# Fitting an antibody to the loops and helices of a bacterial ferredoxin

This site on a bacterial 2Fe-2S ferredoxin-type domain-containing protein posed a mixed chemical problem. Acidic side chains and an arginine lay among aliphatic residues and exposed loop backbone, so an antibody Fv had to cover nonpolar surface without stranding polar groups away from water. All structures and binding effects here were computed rather than measured, and they may be mistaken.

Target: MAVLHVTDRDGRNHTLEGAEGWRVMEILRDHGVGVEGICGGACDCATCHVIVAPDWAGRLHPAREDELLKLDELPAIEATSRLSCQILWEEALDGLTLTLAEVN

Starting Fv: VH: QVQLVQSGAEVKKPGASVKVSCKAFGYKTRIYFIHWVRQAPGQGLEWVGWIYLKDGDTNYAQKFQGRVTMTRDTSISTAYMELSRLRSDDTAVYYCARQVIFTTPLMIWGQGTMVTVSS VL: DIQMTQSPSSVSASVGDRVTIACRASESVIYFLNWYQQRPGKAPQLLIYAADRLYSGVPSRFSGSGSGTDFTLTINSLQPEDFATYYCQQYYDYPFTFGGGTKLEIK

Structure prediction before any mutation:
């Protein structure tokens, strides 16, 4: 069973079972963890913004240019920021660790 | 659009120091990396290091450790690279380049600053 | 450090030709490999990132391939503006390192 580790905006830790082929954003939303809910993946979403643990940042598929451009607009961007709607869950990501970014 | 504009050409004597600036335009965020890459005349590209503008953290190539200092002034969105104890083989064009997040490409480059070290 | 070896160091070609340029890493960089084009007197410009992804505005005649240690840039049907120097660069681990460059010249 592959799991996602999430620290929410209140600092609480969650361990969430992933669903193969789901976007990480959808996993978060399904478990009621911090994603305010209307992002269709084409993003007007500060709420999709996550900070990936450094040990994991280089193991994800690279962000596409359109993700990078959207991230660059976010005031809370960090060195390992991603948009969770752009990360597809797969079993190889078992133990993926991330923190929800602050929303402005 | 983000642009990087560098300071003008410098001519220095061996043993001196040079400080090159790189100013970012088009965004107000201070959260990105500025990398420095140099190119000696007729030669390839050589990575010098980076500075993370948020906190001033740096990472220098070992070749430059002890001679390079990278700093920033976030109030004017400007990064600096200072190279000390210059020698003739430091003659190069010095480029800055912006990286948005860790492990992504250097998408936007400054125009380059020629630094010539001669007696 | 991860050493990047680029070949050939130069190539002469005519407009319309197909050119391939090779880049080899001394250890696996997975897909963290960029290609840059540099015209004389200008800064490098990104062409390809993540080994095979075309950067915005780059013509489709450019393509990248490879993973791990062996990578290739291909330019189909060369145009006059393609005569420049090309560099590969790994961004898997610091220090970032570049290939020695390939100068593409008009025949």
């Amino acid at each position: 069973m592959a799991v996602l580790h999430v620290t929410d905006r209140d600092g609480r830790n969650h361990t969430l079972e992933g669903a193969e082929g789901w976007r990480v954003m959808e996993i978060l939303r399904d478990h009621g963890v911090g994603v305010e809910g209307i992002c269709g993946g084409a993003c007007d979403c500060a709420t999709c913004h996550v900070i990936v643990a450094p040990d994991w940042a280089g193991r994800l598929h690279p962000a596409r240019e359109d993700e990078l451009l959207k991230l660059d607009e976010l005031p809370a961007i960090e060195a390992t920021s991603r948009l969770s709607c752009q990360i597809l869950w797969e079993e190889a990501l078992d133990g993926l660790t991330l923190t929800l970014a602050e929303v402005n | 659009q983000v642009q990087l504009v560098q300071s003008g050409a410098e001519v220095k004597k061996p043993g001196a120091s040079v400080k090159v600036s790189c100013k970012a335009f088009g965004y107000k965020t201070r959260i990105y990396f500025i990398h420095w890459v140099r190119q000696a005349p007729g030669q390839g590209l050589e990575w010098v290091g980076w500075i993370y503008l948020k906190d001033g953290d740096t990472n220098y190539a070992q070749k430059f450790q002890g001679r390079v200092t990278m700093t920033r002034d976030t109030s004017i969105s400007t990064a600096y690279m200072e190279l000390s104890r210059l020698r003739s083989d430091d003659t190069a064009v010095y480029y800055c380049a912006r990286q948005v997040i860790f492990t992504t490409p250097l998408m936007i480059w400054g125009q380059g600053t020629m630094v010539t070290v001669s007696s | 450090d991860i050493q990047m070896t680029q070949s050939p160091s130069s190539v002469s070609a005519s407009v319309g030709d197909r050119v391939t340029i090779a880049c080899r890493a001394s250890e696996s960089v997975i897909y963290f490999l960029n290609w840059y084009q540099q015209r004389p007197g200008k800064a490098p410009q990104l062409l390809i990132y993540a080994a095979d992804r075309l950067y915005s505005g780059v013509p489709s005649r450019f393509s990248g391939s490879g993973s791990g240690t062996d990578f290739t840039l291909t330019i189909n049907s060369l145009q006059p503006e393609d005569f420049a120097t090309y560099y590969c660069q790994q961004y898997y681990d610091y220090p970032f390192t570049f290939g020695g460059g390939t100068k593409l010249e008009i025949k």

Numbering is sequential along each chain and follows no antibody scheme. Each variant was built on and compared with the working design, the best one up to that point.

## 1. Heavy-chain F33Y + light-chain Y55R

This pair was predicted to impair binding. Heavy-chain Phe33 had rested against target Ala79, and light-chain Tyr55 against target Glu65. The variant could not be placed reliably on the target, so neither the added hydroxyl nor the new charge could be singled out.

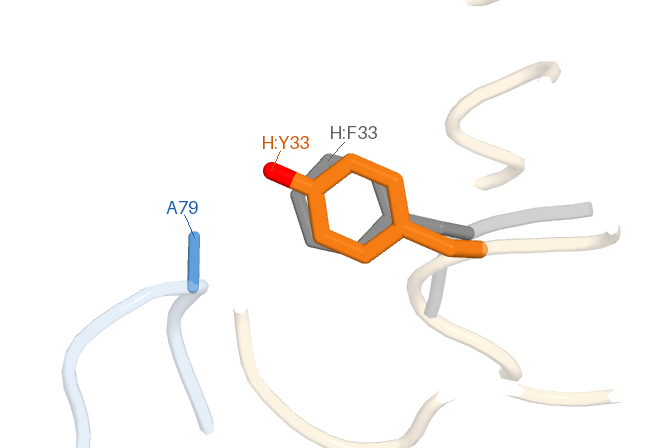
Heavy-chain F33Y beside target Ala79, with the old side chain gray, the new one orange and the target blue. These views use one predicted model apiece and draw its polar contacts as dashes; only those that persist from model to model count as bonds in the text.

## 2. Heavy-chain F102V

F102V was predicted to improve binding and entered the working design. Both residues at this CDR-H3 position made a backbone-to-backbone hydrogen bond with target Ala79, but valine also packed against Ala79 and Thr80. Its compact, branched side chain probably fitted this loop better. Elsewhere, light-chain Tyr31 gained a hydrogen bond to target His61, while light-chain Phe32 eased away from target Gly58.

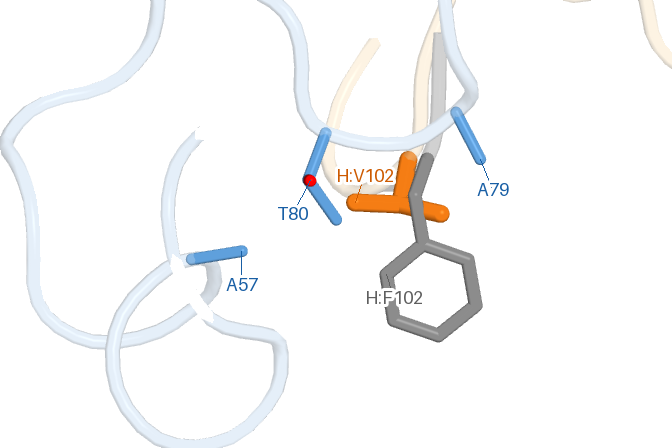
Heavy-chain F102V with target Ala57, Ala79 and Thr80.

## 3. Heavy-chain V100L

Predicted binding hardly changed with V100L, so valine stayed. Heavy-chain Val100 touched target Asp72, whereas leucine also reached Leu68, Leu71 and Ile77. Losses elsewhere, including a hydrogen bond from light-chain Ser56 to target Glu65, may have offset that extra packing.

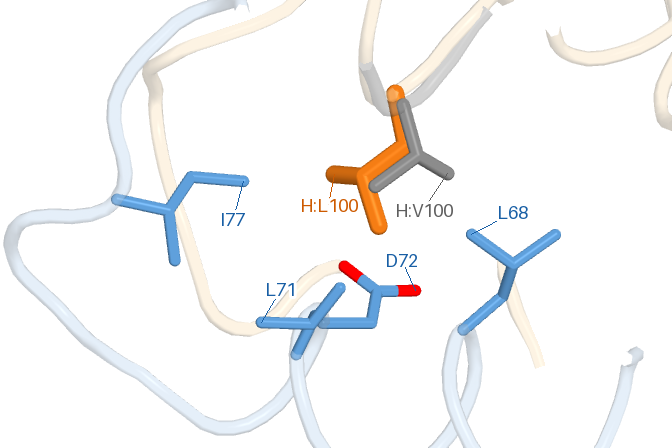
Heavy-chain V100L among target Leu68, Leu71, Asp72 and Ile77.

## 4. Heavy-chain F33V + light-chain R53K

Together, these substitutions were predicted to impair binding severely. Heavy-chain Phe33 had covered target Ala79, while light-chain Arg53 had hydrogen-bonded to the backbone of target Pro62. Valine offers less surface and lysine fewer hydrogen-bond donors, but without a trustworthy model of the complex the cause stayed open.

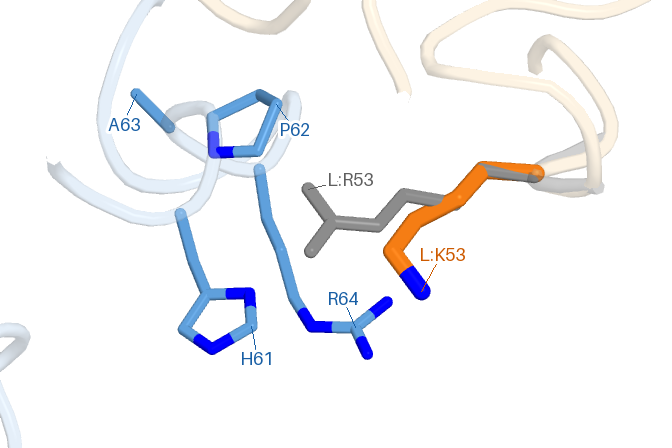
Light-chain R53K, overlaid on the earlier design's pose, near target Pro62 and Arg64.

## 5. Heavy-chain K28W + light-chain R53E

Binding was predicted to suffer with this combination. Light-chain Glu53 replaced a like-charge pairing with a salt bridge to target Arg64, but gave up the bond to the Pro62 backbone. Heavy-chain Lys28 had touched target Glu73, whereas tryptophan found no stable partner, and heavy-chain Thr29 and Val100 lost contacts too. Those losses may have outweighed the attractive charge pair.

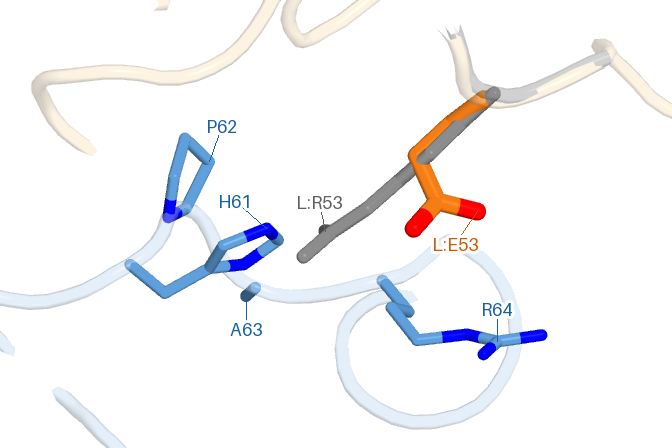
Light-chain R53E beside target Pro62 and Arg64.

## 6. Heavy-chain T103D + light-chain R53Y

This pair was predicted to improve binding, and both substitutions were carried forward. Light-chain Tyr53 lay against target Pro62 and Arg64, plausibly supplying a broad surface without arginine's charge repulsion. Heavy-chain residue 103 only grazed target Ala57 and Gly58 before and after. Light-chain Tyr31 also switched its hydrogen bond from target His61 to the Leu60 backbone. Neither substitution was tested alone, so the credit remained shared.

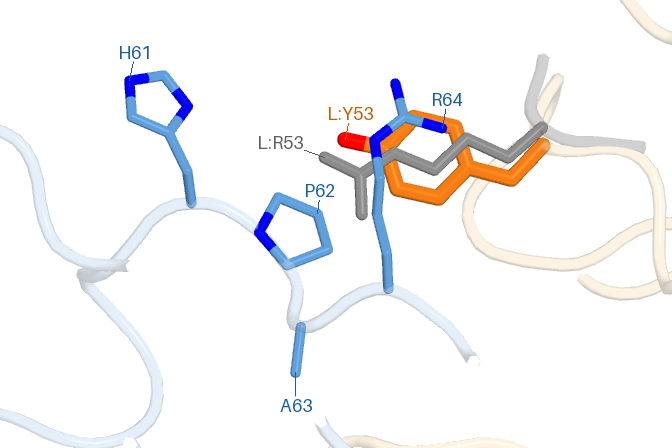
Light-chain R53Y with target Pro62 and Arg64.

## 7. Heavy-chain I101E

I101E was predicted to impair binding greatly. The isoleucine had nestled among target Leu68, Ile77, Ala79 and Ser81. Glutamate hydrogen-bonded to the Ser81 backbone but lost Leu68 and Ile77. That bond probably could not repay the cost of putting a carboxylate in a largely nonpolar patch.

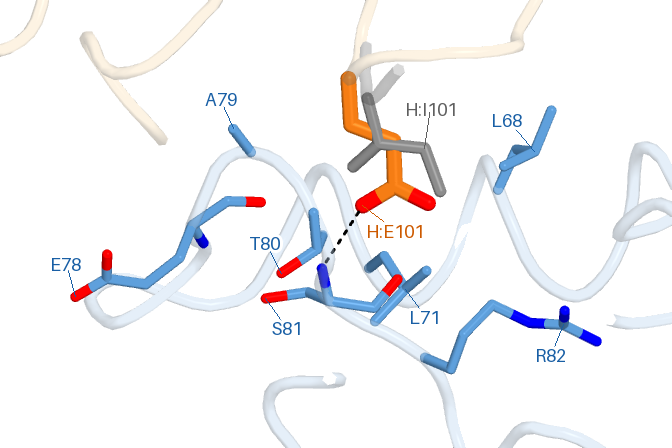
Heavy-chain I101E near target Leu68, Ala79 and Ser81.

## 8. Heavy-chain R98H + I101D

A large drop in predicted binding followed R98H + I101D. Heavy-chain Arg98 had formed a salt bridge with target Asp72, and heavy-chain Ile101 had covered the nonpolar patch. No dependable bound arrangement emerged. The result agreed with position 101 disfavoring acids, although losing the arginine could also have mattered.

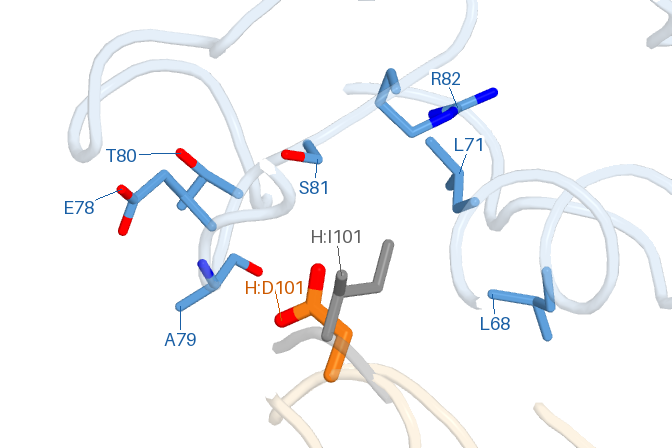
Heavy-chain I101D with target Leu68, Ala79 and Ser81.

## 9. Light-chain Y49H

The framework substitution Y49H was predicted to impair binding. Tyrosine had leaned on target Arg64 and hydrogen-bonded to the Glu65 backbone. Histidine kept only the Arg64 contact, presumably because it was too short to do both jobs.

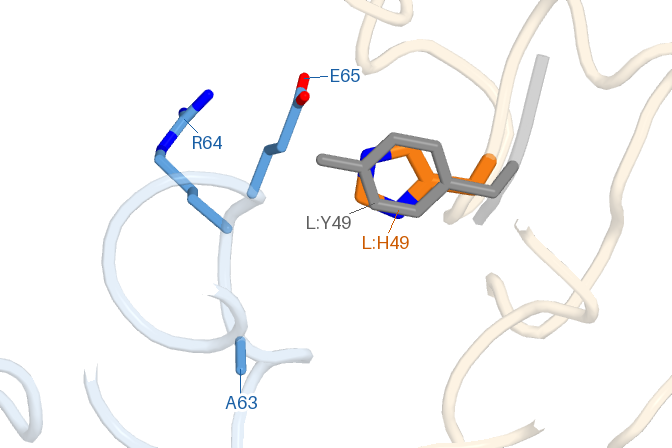
Light-chain Y49H beside target Arg64 and Glu65.

## 10. Light-chain Y49E

With Y49E, binding was again predicted to weaken. Glutamate kept the bond to the target Glu65 backbone, but lost the Arg64 packing and brought its charge close to the Glu65 carboxylate. Tyrosine apparently suited this spot by combining packing and hydrogen bonding in a neutral side chain.

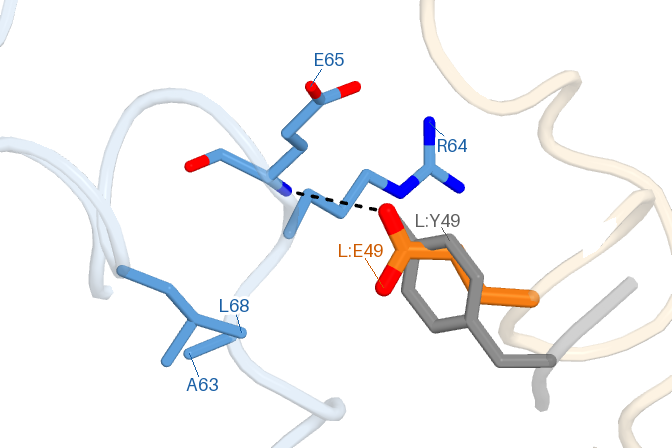
Light-chain Y49E near target Arg64, Glu65 and Leu68.

## 11. Heavy-chain I31N

I31N, in CDR-H1, was predicted to improve binding and joined the working design. Isoleucine had simply touched target Ile77, while asparagine preserved that contact and added a hydrogen bond to its backbone. Satisfying an exposed peptide group likely explained the gain, even though heavy-chain Lys28 and Thr29 lost contact with target Glu73 and Asp72, respectively.

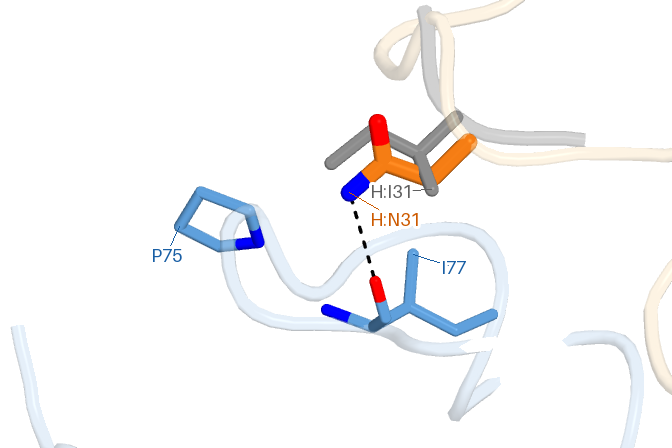
Heavy-chain I31N with target Pro75 and Ile77.

## 12. Light-chain Y55R

On its own, Y55R left predicted binding about the same and was not kept. Tyrosine had packed against target Glu65, whereas arginine only brushed it and formed no salt bridge despite the opposite charge. This pointed toward heavy-chain F33Y as the liability in variant 1, although the working design had changed since then.

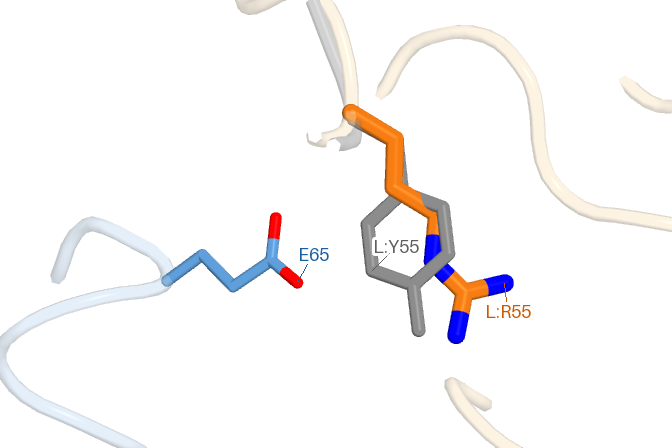
Light-chain Y55R beside target Glu65.

## 13. Heavy-chain V100L

Repeated in the newer working design, V100L made no appreciable difference to predicted binding and was set aside. Leucine again reached beyond target Asp72 to Leu68, Leu71 and Ile77. This time no contacts were lost elsewhere, which weakened the trade-off explanation for variant 3. The contacts did not show why the extra packing earned nothing.

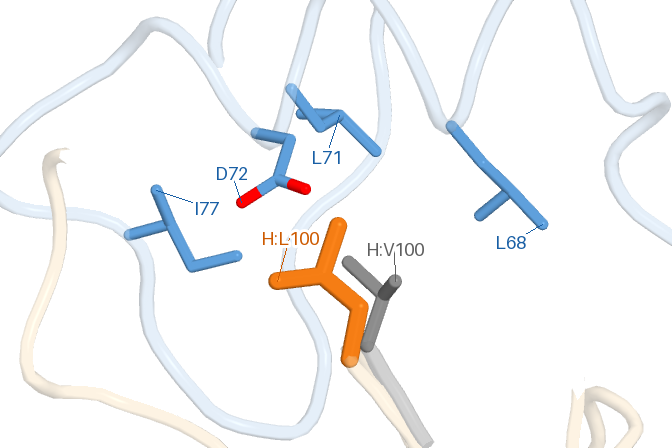
Heavy-chain V100L with target Leu68, Leu71, Asp72 and Ile77.

## 14. Heavy-chain Y52R + light-chain F32E

These substitutions were predicted to impair binding sharply. Heavy-chain Arg52 still touched target Ala79 but lacked tyrosine's hydrogen bond to its backbone. Light-chain residue 32 made only glancing contact with target Gly58 in either form. The missing bond was the visible change, but the pair alone could not apportion the damage.

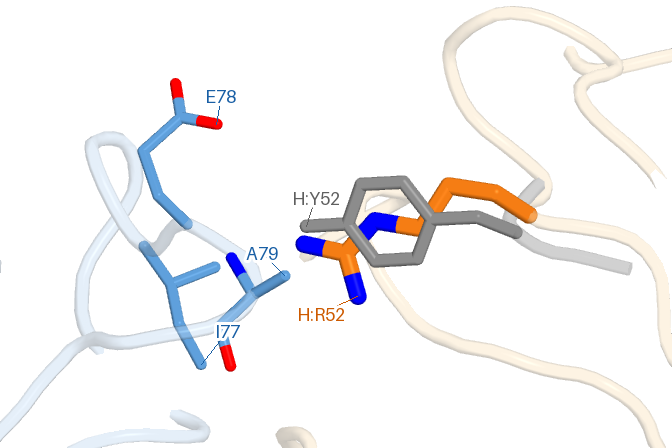
Heavy-chain Y52R near target Ile77, Glu78 and Ala79.

## 15. Heavy-chain Y52R

Y52R alone was predicted to impair binding, though less than the pair. Arginine formed a salt bridge with target Glu78 in place of tyrosine's packing and backbone bond at Ala79, apparently a poor exchange. The milder loss suggested that light-chain F32E had added harm of its own, for reasons its contacts did not reveal.

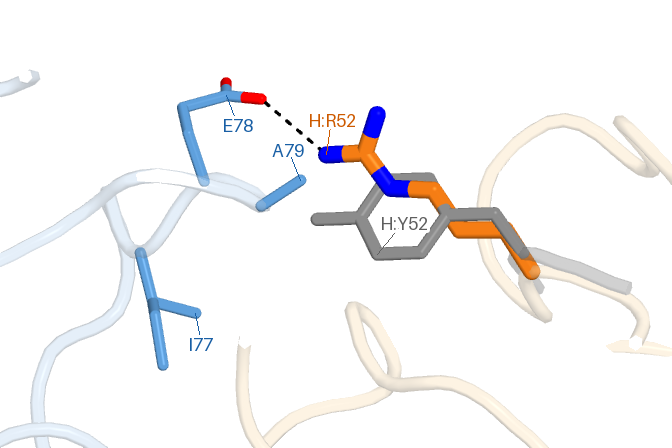
Heavy-chain Y52R with target Glu78 and Ala79.

## 16. Heavy-chain Y27H + V100H

Predicted binding fell steeply with Y27H + V100H. Heavy-chain His27 lost tyrosine's faint contact with target Asp72. Heavy-chain His100 traded valine's packing on Asp72 for a hydrogen bond and touched target Leu68. Enclosing a polar ring there may have been costly, but the two substitutions were not separated.

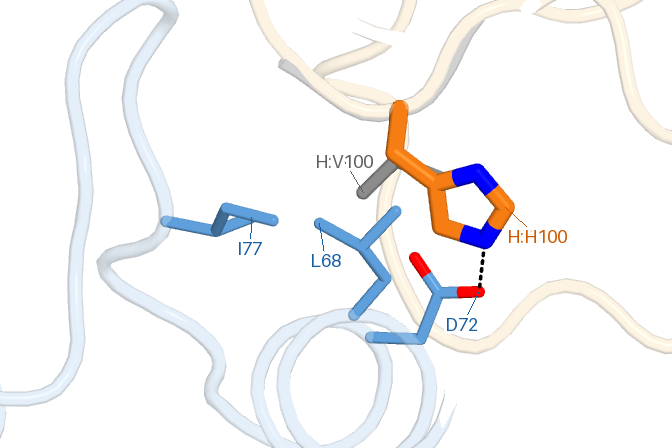
Heavy-chain V100H among target Leu68, Asp72 and Ile77.

## 17. Light-chain F32N

F32N was roughly neutral for predicted binding, so phenylalanine remained. The ring had scarcely reached target Gly58, and asparagine made no lasting contact. This peripheral position seemed not to need an aromatic residue.

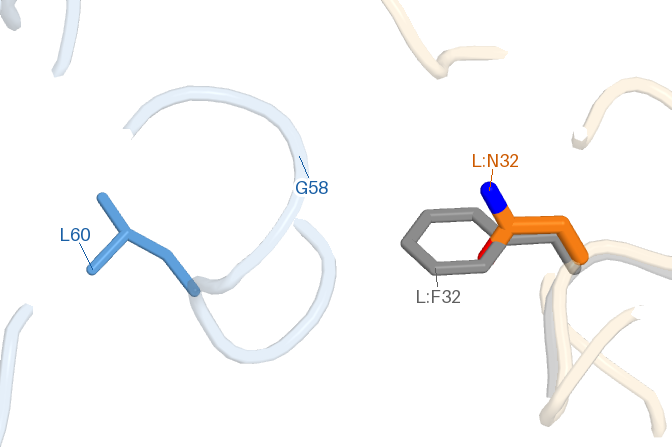
Light-chain F32N near target Gly58 and Leu60.

## 18. Heavy-chain N31Y

N31Y was predicted to impair binding. Tyrosine lay against target Ala76 and Ile77 but forfeited asparagine's backbone hydrogen bond, and heavy-chain Thr29 and Ile101 both lost contact with Ile77. As with isoleucine at this position, bulk appeared less useful than a well-placed amide.

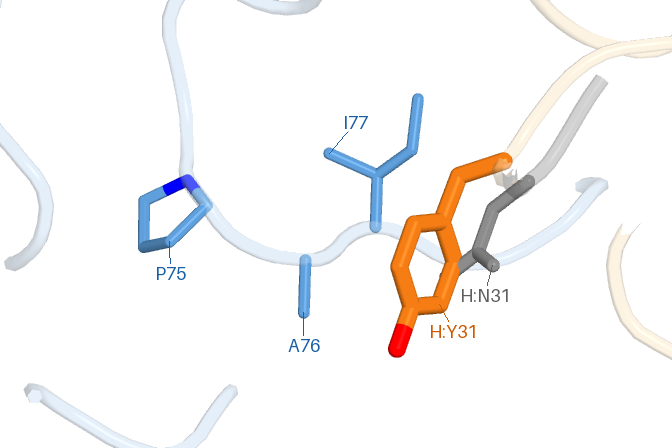
Heavy-chain N31Y beside target Pro75, Ala76 and Ile77.

## The final design and what this target wants

The best design was variant 11, carrying heavy-chain I31N + F102V + T103D and light-chain R53Y. It was predicted to bind far better than the start, and its interface was modelled with confidence.

Final Fv: VH: QVQLVQSGAEVKKPGASVKVSCKAFGYKTRNYFIHWVRQAPGQGLEWVGWIYLKDGDTNYAQKFQGRVTMTRDTSISTAYMELSRLRSDDTAVYYCARQVIVDTPLMIWGQGTMVTVSS VL: DIQMTQSPSSVSASVGDRVTIACRASESVIYFLNWYQQRPGKAPQLLIYAADYLYSGVPSRFSGSGSGTDFTLTINSLQPEDFATYYCQQYYDYPFTFGGGTKLEIK

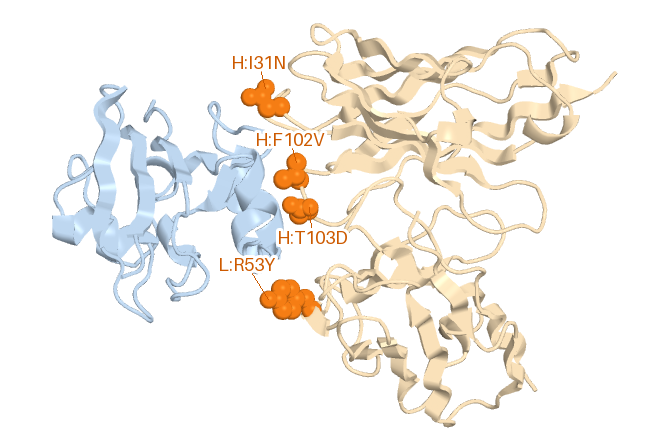
The final complex, with the target pale blue, the Fv pale orange and side chains that differ from the start as orange spheres.

The predictions favored a nonpolar center, with heavy-chain Ile101 against target Leu68 and Ile77 and a compact heavy-chain Val102 on target Ala79 and Thr80. Heavy-chain Phe33 covered target Ala79 and heavy-chain Arg98 paired with target Asp72, though both were changed only in double substitutions.

Around that center, they favored hydrogen bonds to the target's backbone: heavy-chain Asn31 to Ile77, heavy-chain Tyr52 to Ala79, and light-chain Tyr49 to Glu65. Light-chain Tyr53, covering target Pro62 and Arg64, was favored jointly with heavy-chain Asp103, which bonded to the target Gly58 backbone in the final model.

The predictions argued against acids at heavy-chain position 101 and against giving up backbone hydrogen bonds for salt bridges or bulk. Extra contact alone, as with leucine at heavy-chain position 100, brought no predicted benefit.